Mutating a nanobody against 6-O-methylguanine DNA methyltransferase

The target was 6-O-methylguanine DNA methyltransferase from the Bacteroidota/Chlorobiota group: MAGSTSFFEQVWAVVAEIPPGRVTTYGDIAEHLGRRGAARTVGWALNEAVGTGLPCHRVVNRNGELTGRRHFETPHVMEERLRSEGVTFVGPNRVALDEHRWTPGKKNP

The starting binder was a nanobody of 123 residues: EVQLVESGGGVVQPGGSLRLSCAASGFRSVVLKDYWYRQAAGIERELIASISARGYTKYVDSVKGRFTISRDNSENTMYLQMNSLRAEDTGLYYCASTRLIRRGGKLVLVDYWGQGTLVTVSS

Residues are numbered sequentially along each chain, without an antibody numbering scheme. Nothing was measured experimentally: all structures and binding effects were computational predictions.

The target site comprised the helical residues Glu9, Gln10, Trp12, Ala13, Val14, Ala16, Glu17, His32, Glu48 and Ala49, and the loop residues Thr52, Gly53 and Leu54. The binder's CDR1 reached target Glu9, Ala16 and Leu54, its CDR2 gathered around Glu17, and its CDR3 covered Trp12, Glu48 and the loop.

What Ser52 to Lys, in CDR2, did to predicted binding was weaken it. The serine had hydrogen-bonded to target Glu17. Lysine might seem a natural partner for that acid, but the mutant could not be placed reliably, so opposite charge alone was apparently not enough. The starting sequence remained the working design.

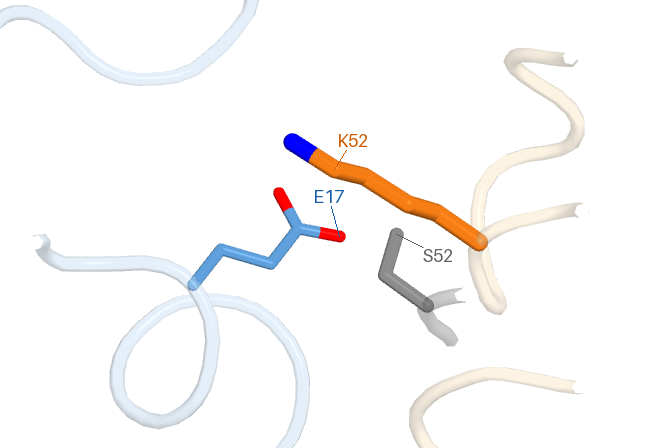
Binder Ser52 to Lys beside target Glu17, with the old side chain gray, the new one orange and target residues blue. Throughout, dashed lines are the polar contacts of just the one model drawn; the text goes by what most predictions agree on, which may be fewer bonds.

Under Arg28 to Pro and Leu32 to Tyr, both in CDR1, computed affinity fell sharply. Arg28 had only grazed target Glu9, while Leu32 had rested against target Ala16 and Leu54. No dependable pose emerged. Proline restricts the backbone and tyrosine adds bulk, and either could have disturbed the loop.

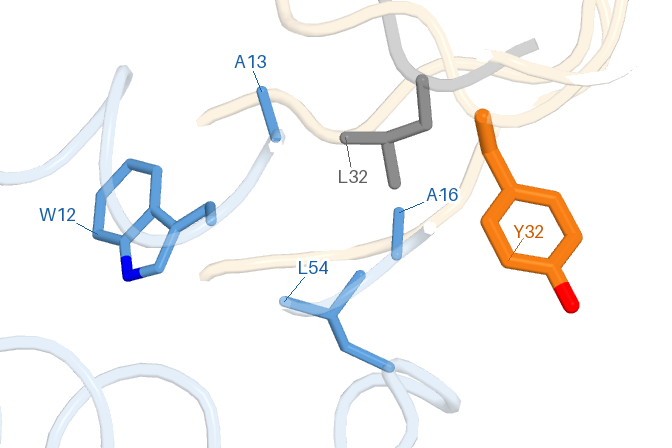
Binder Leu32 to Tyr among target Trp12, Ala13, Ala16 and Leu54.

The prediction for Arg54 to Lys with Tyr56 to Gln, in CDR2, was weaker binding. Arg54 had hydrogen-bonded to target His32 and made a backbone hydrogen bond with Glu17, while Tyr56 had lain against Glu17 and Lys107. The charge was conserved, yet the mutant's placement was uncertain, and neither mutation could be singled out.

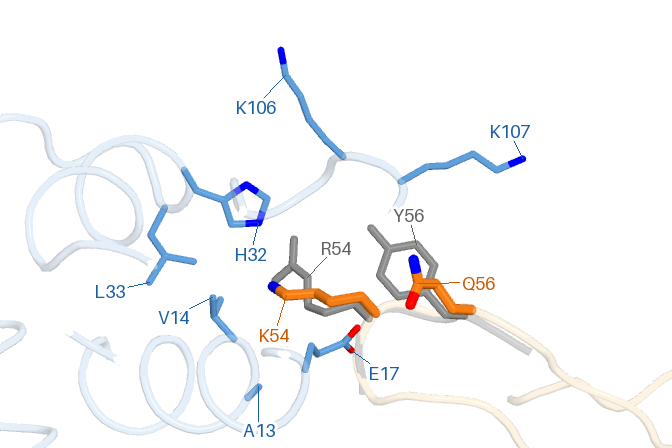
Binder Arg54 to Lys and Tyr56 to Gln near target Glu17, His32 and Lys107.

Leu109 to Glu, in CDR3, was worth a look because it impaired modelled binding. Leucine had covered target Thr52, Gly53 and Leu54; glutamate instead hydrogen-bonded to the Gly53 backbone. The pose shifted, and binder Val30 and Leu32 changed partners. The polar bond probably could not repay the lost packing and the cost of taking a charge out of water.

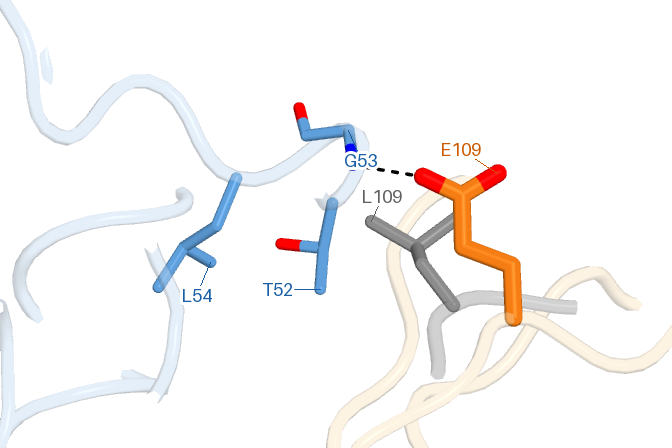
Binder Leu109 to Glu beside target Thr52, Gly53 and Leu54.

Leu32 to Phe with Tyr56 to Arg greatly weakened predicted binding. These mutations replaced the side chains meeting target Ala16 and Leu54 on one side and Glu17 and Lys107 on the other, and no reliable pose resulted. A ring at binder position 32 was again a suspect, though the arginine could have contributed.

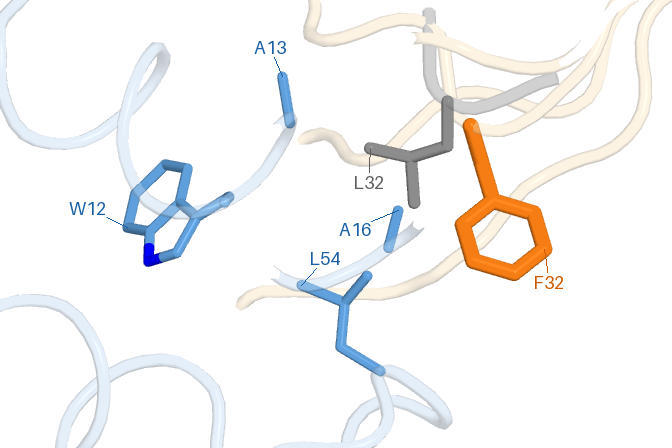
Binder Leu32 to Phe among target Trp12, Ala13, Ala16 and Leu54.

Under Leu100 to His and Val108 to Ile, in CDR3, expected affinity dropped steeply. Leu100 had leaned on target Trp12, whereas Val108 had no lasting contact. Putting a more polar residue against the tryptophan seemed the likelier cause, but there was no trustworthy pose to check this against.

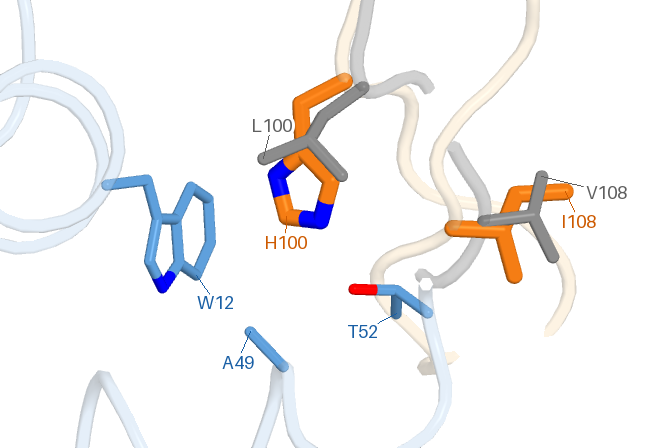
Binder Leu100 to His and Val108 to Ile, laid onto the earlier design's pose, near target Trp12, Ala49 and Thr52.

Ala53 to Tyr, Arg54 to Ile and Leu100 to Tyr were together predicted to weaken binding greatly. The small Ala53 of CDR2 had sat against target Ala13, Arg54 against Glu17, and Leu100 against Trp12. Two new rings may have crowded the helix, although the mutant's position was too uncertain to tell.

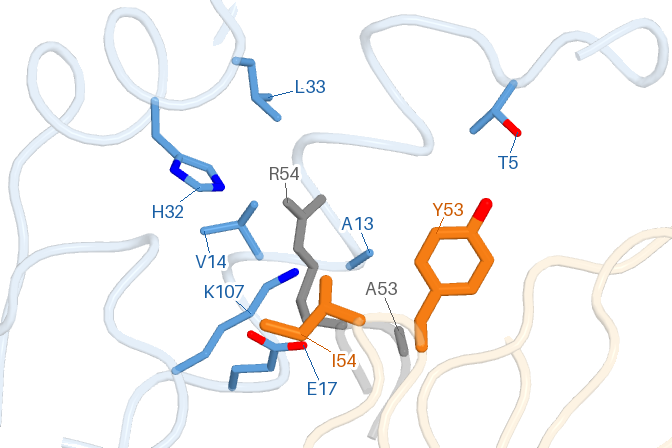
Binder Arg54 to Ile and Ala53 to Tyr, laid onto the earlier design's pose, near target Ala13, Val14, Glu17 and His32.

Arg54 to Leu deserved attention because it improved computed binding. Leucine gave up the arginine's hydrogen bonds and settled against target Val14 and Glu17. Binder Ser52 also lost its bond to Glu17, and Leu32 its contact with target Leu54. A gain despite these losses suggested that this patch suited a nonpolar side chain. The mutant became the working design.

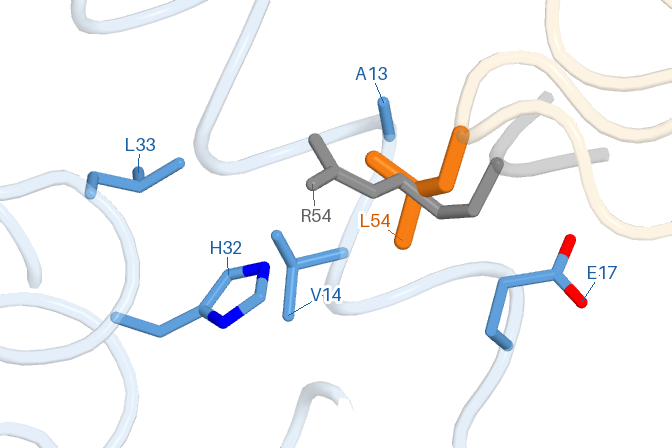
Binder Arg54 to Leu near target Val14, Glu17 and His32.

What Arg28 to Tyr, Leu54 to Val and Leu100 to Gly did to predicted binding was weaken it. Tyr28 replaced the working design's salt bridge to target Glu9 with a hydrogen bond and packing. The shorter valine only brushed Ala13, Val14 and Glu17, and glycine lost hold of Trp12. Binder Leu32 and Arg102 picked up contacts with that tryptophan, apparently without making up the difference.

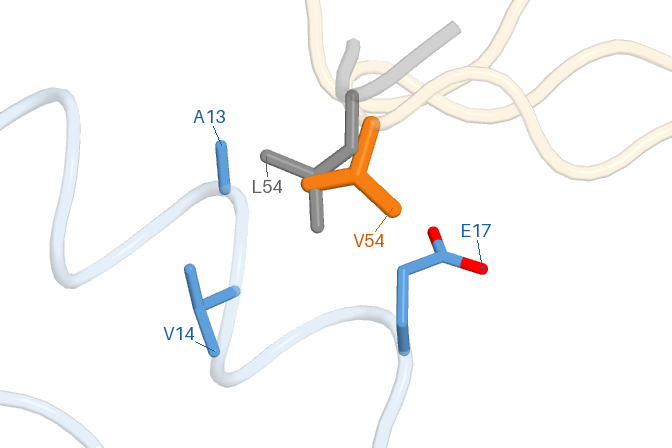
Binder Leu54 to Val beside target Ala13, Val14 and Glu17.

Under Val30 to Arg in CDR1, with Arg102 to Tyr and Leu107 to Lys in CDR3, modelled affinity moved far downward. Val30 had touched target Glu9, Arg102 had formed a salt bridge with Glu48, and Leu107 had covered Trp12, Glu48 and Ala49. The mutant could not be placed with confidence. Removing the bridge's positive charge and adding charges at two packing positions were both plausible causes.

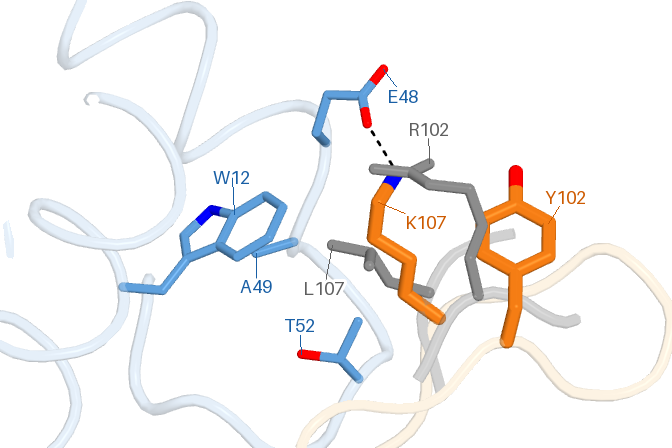
Binder Leu107 to Lys and Arg102 to Tyr near target Trp12, Glu48 and Ala49.

The prediction for Tyr56 to Asn with Leu109 to Met was stronger binding. Tyr56 had by then been hydrogen-bonding to the backbone of target Gly105; asparagine bonded to Glu17 instead. Methionine, nonpolar like leucine, kept the packing against target Gly53 and Leu54. Binder Ser52 regained its bond to Glu17, while Leu32 and Ala53 gained contacts with target Leu54 and Ala13, respectively. Both mutations were carried forward, their separate contributions unknown.

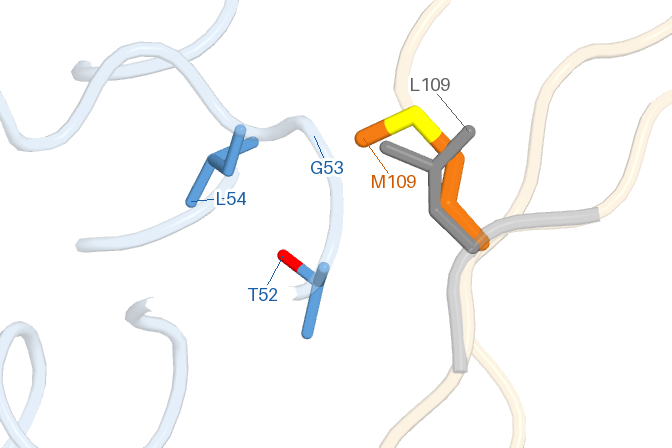
Binder Leu109 to Met beside target Thr52, Gly53 and Leu54.

Leu32 to Tyr, this time alone, was instructive because it severely impaired predicted binding. Tyrosine kept contact with target Ala16 but lost target Leu54, and CDR2 lost packing against Ala13 and Val14. The larger ring probably fitted poorly enough to disturb the neighboring loop.

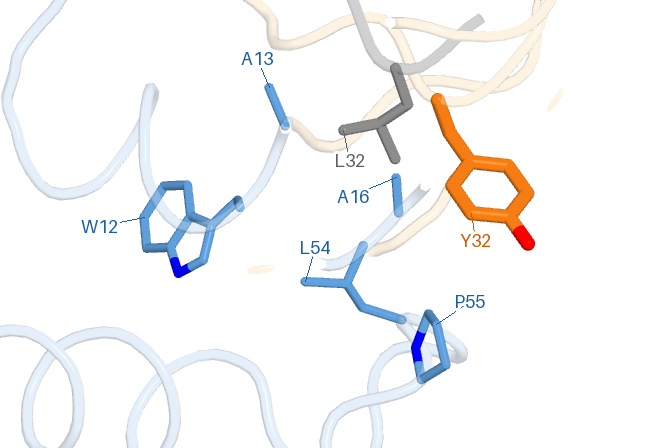
Binder Leu32 to Tyr among target Trp12, Ala16, Leu54 and Pro55.

Binder Leu54 to Ala left computed binding about as it was. Alanine lost target Val14 but stayed against Glu17, with a backbone hydrogen bond, while binder Asn56 lost its own bond to Glu17. The earlier gain here may therefore have owed more to removing arginine than to leucine's size. The working design kept leucine.

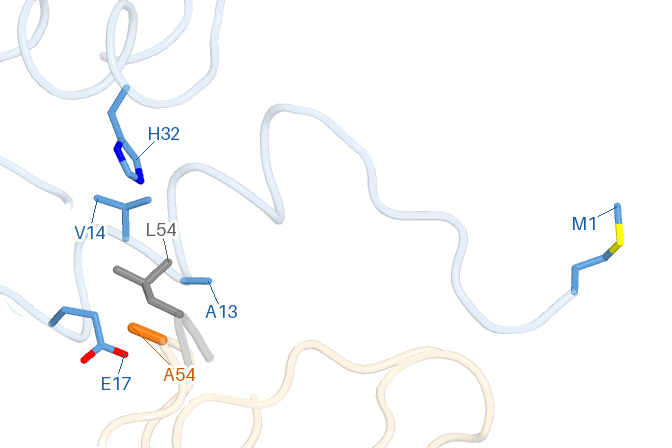
Binder Leu54 to Ala near target Ala13, Val14, Glu17 and His32.

Under Arg28 to Tyr, Ser52 to Tyr and Thr57 to Ile, predicted affinity moved upward. Tyr28 again exchanged the salt bridge with target Glu9 for a hydrogen bond and packing. Tyr52 gave up serine's bond to Glu17 but lay across both Ala16 and Glu17, while position 57, in CDR2, still made no lasting contact. Binder Leu32 gained target Trp12, and binder Leu54 left Glu17 for Ala13, which Ala53 no longer touched. Broader coverage of the helix may explain the gain, but no mutation was isolated. All three entered the working design.

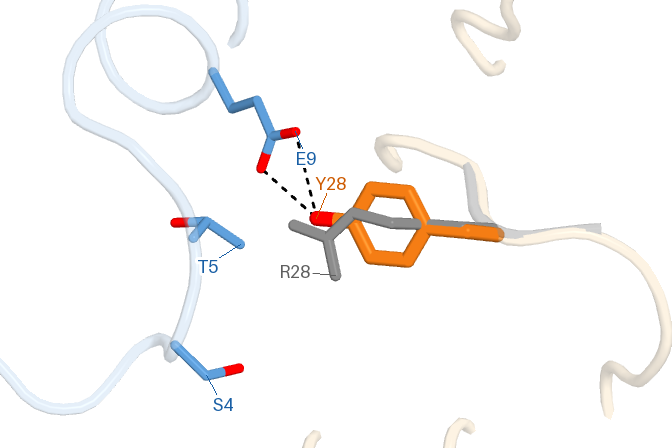
Binder Arg28 to Tyr near target Ser4, Thr5 and Glu9.

Leu32 to Met was predicted to weaken binding. Methionine kept target Trp12 and Ala16 and added Ala13, but, like tyrosine, lost target Leu54. Being nonpolar was apparently insufficient: leucine's branched shape seemed better at bridging the target's helix and loop.

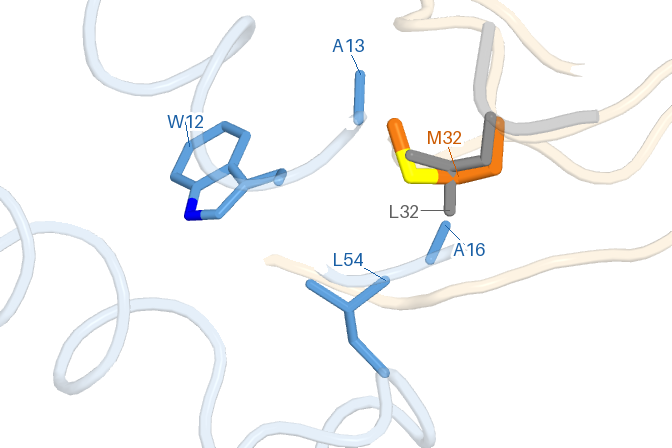
Binder Leu32 to Met among target Trp12, Ala13, Ala16 and Leu54.

Tyr28 to Arg, Tyr52 to Thr and Val110 to Pro merited a look because they greatly impaired modelled binding. Arg28 restored the salt bridge to target Glu9 and bonded to the Ser4 backbone, and Thr52 bonded to Glu17. However, binder Leu32 lost target Trp12, and binder Leu54 slid from Ala13 back to Glu17. The polar bonds may have been worth less than the lost packing, though Pro110, with no steady contact itself, could also have distorted CDR3.

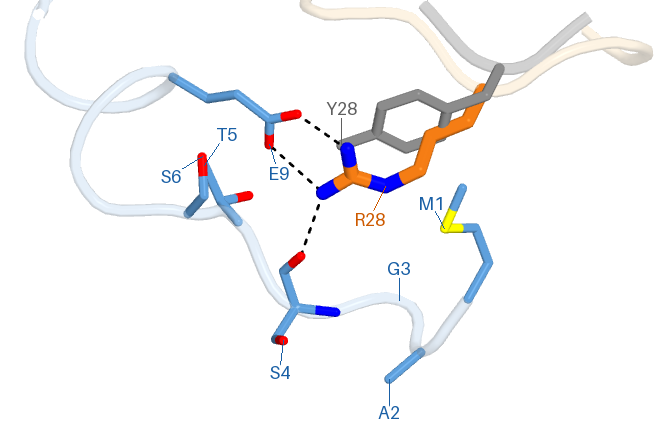
Binder Tyr28 to Arg near target Ser4, Thr5, Ser6 and Glu9.

What Leu32 to Lys, Tyr52 to Arg and Leu100 to Gln did to expected binding was weaken it sharply. The old side chains had together covered target Trp12, Ala16, Glu17 and Leu54. No reliable pose was found, but charged and polar replacements probably suited this largely nonpolar surface poorly.

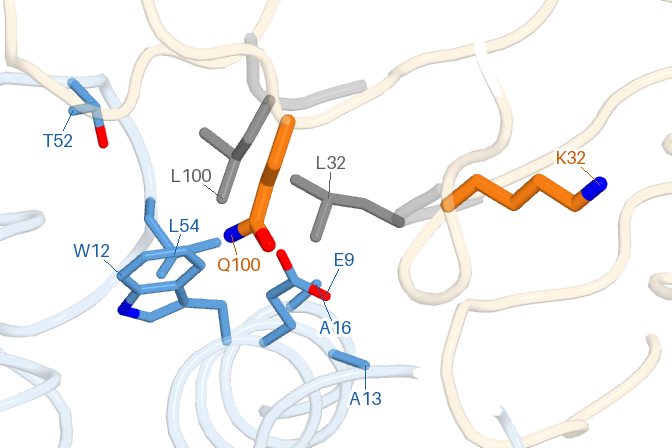
Binder Leu32 to Lys and Leu100 to Gln, laid onto the earlier design's pose, near target Trp12, Ala16 and Leu54.

The best design overall carried Arg28 to Tyr, Ser52 to Tyr, Arg54 to Leu, Tyr56 to Asn, Thr57 to Ile and Leu109 to Met. Its interface was modelled with confidence, and it was predicted to bind far better than the start.

Its sequence was: EVQLVESGGGVVQPGGSLRLSCAASGFYSVVLKDYWYRQAAGIERELIASIYALGNIKYVDSVKGRFTISRDNSENTMYLQMNSLRAEDTGLYYCASTRLIRRGGKLVMVDYWGQGTLVTVSS

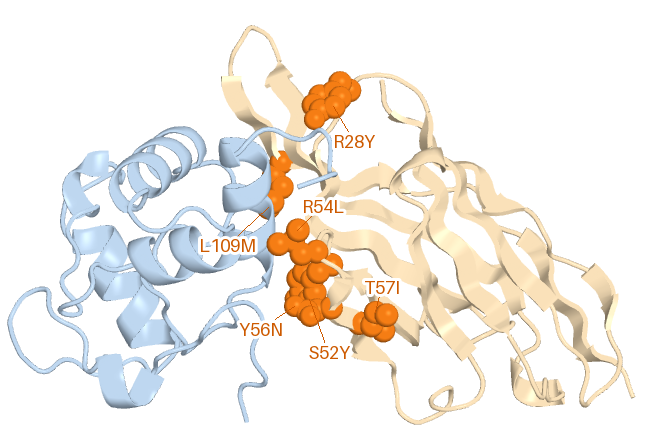
The final complex, with the target pale blue, the binder pale orange and side chains that differ from the start as orange spheres.

Taken together, the predictions favored a binder that covered the target helix from Glu9 to Glu17, and the nearby loop, with well-fitted, mostly uncharged side chains. The clearest preference was for leucine at binder position 32, spanning target Trp12, Ala16 and Leu54. At binder position 54, leucine outperformed arginine, and alanine did about as well as leucine. Position 109 favored a nonpolar residue, leucine or methionine, against the target loop. Tyr28 on target Glu9, Tyr52 on target Ala16 and Glu17, and binder Asn56 were favored only within combinations. In CDR3, the best design kept Leu100 and Leu107 on target Trp12 and Arg102 paired with target Glu48, though none was mutated alone. The predictions argued against tyrosine or methionine at binder position 32, lysine at 52 and glutamate at 109, and against assuming that an extra hydrogen bond or salt bridge would make up for lost packing.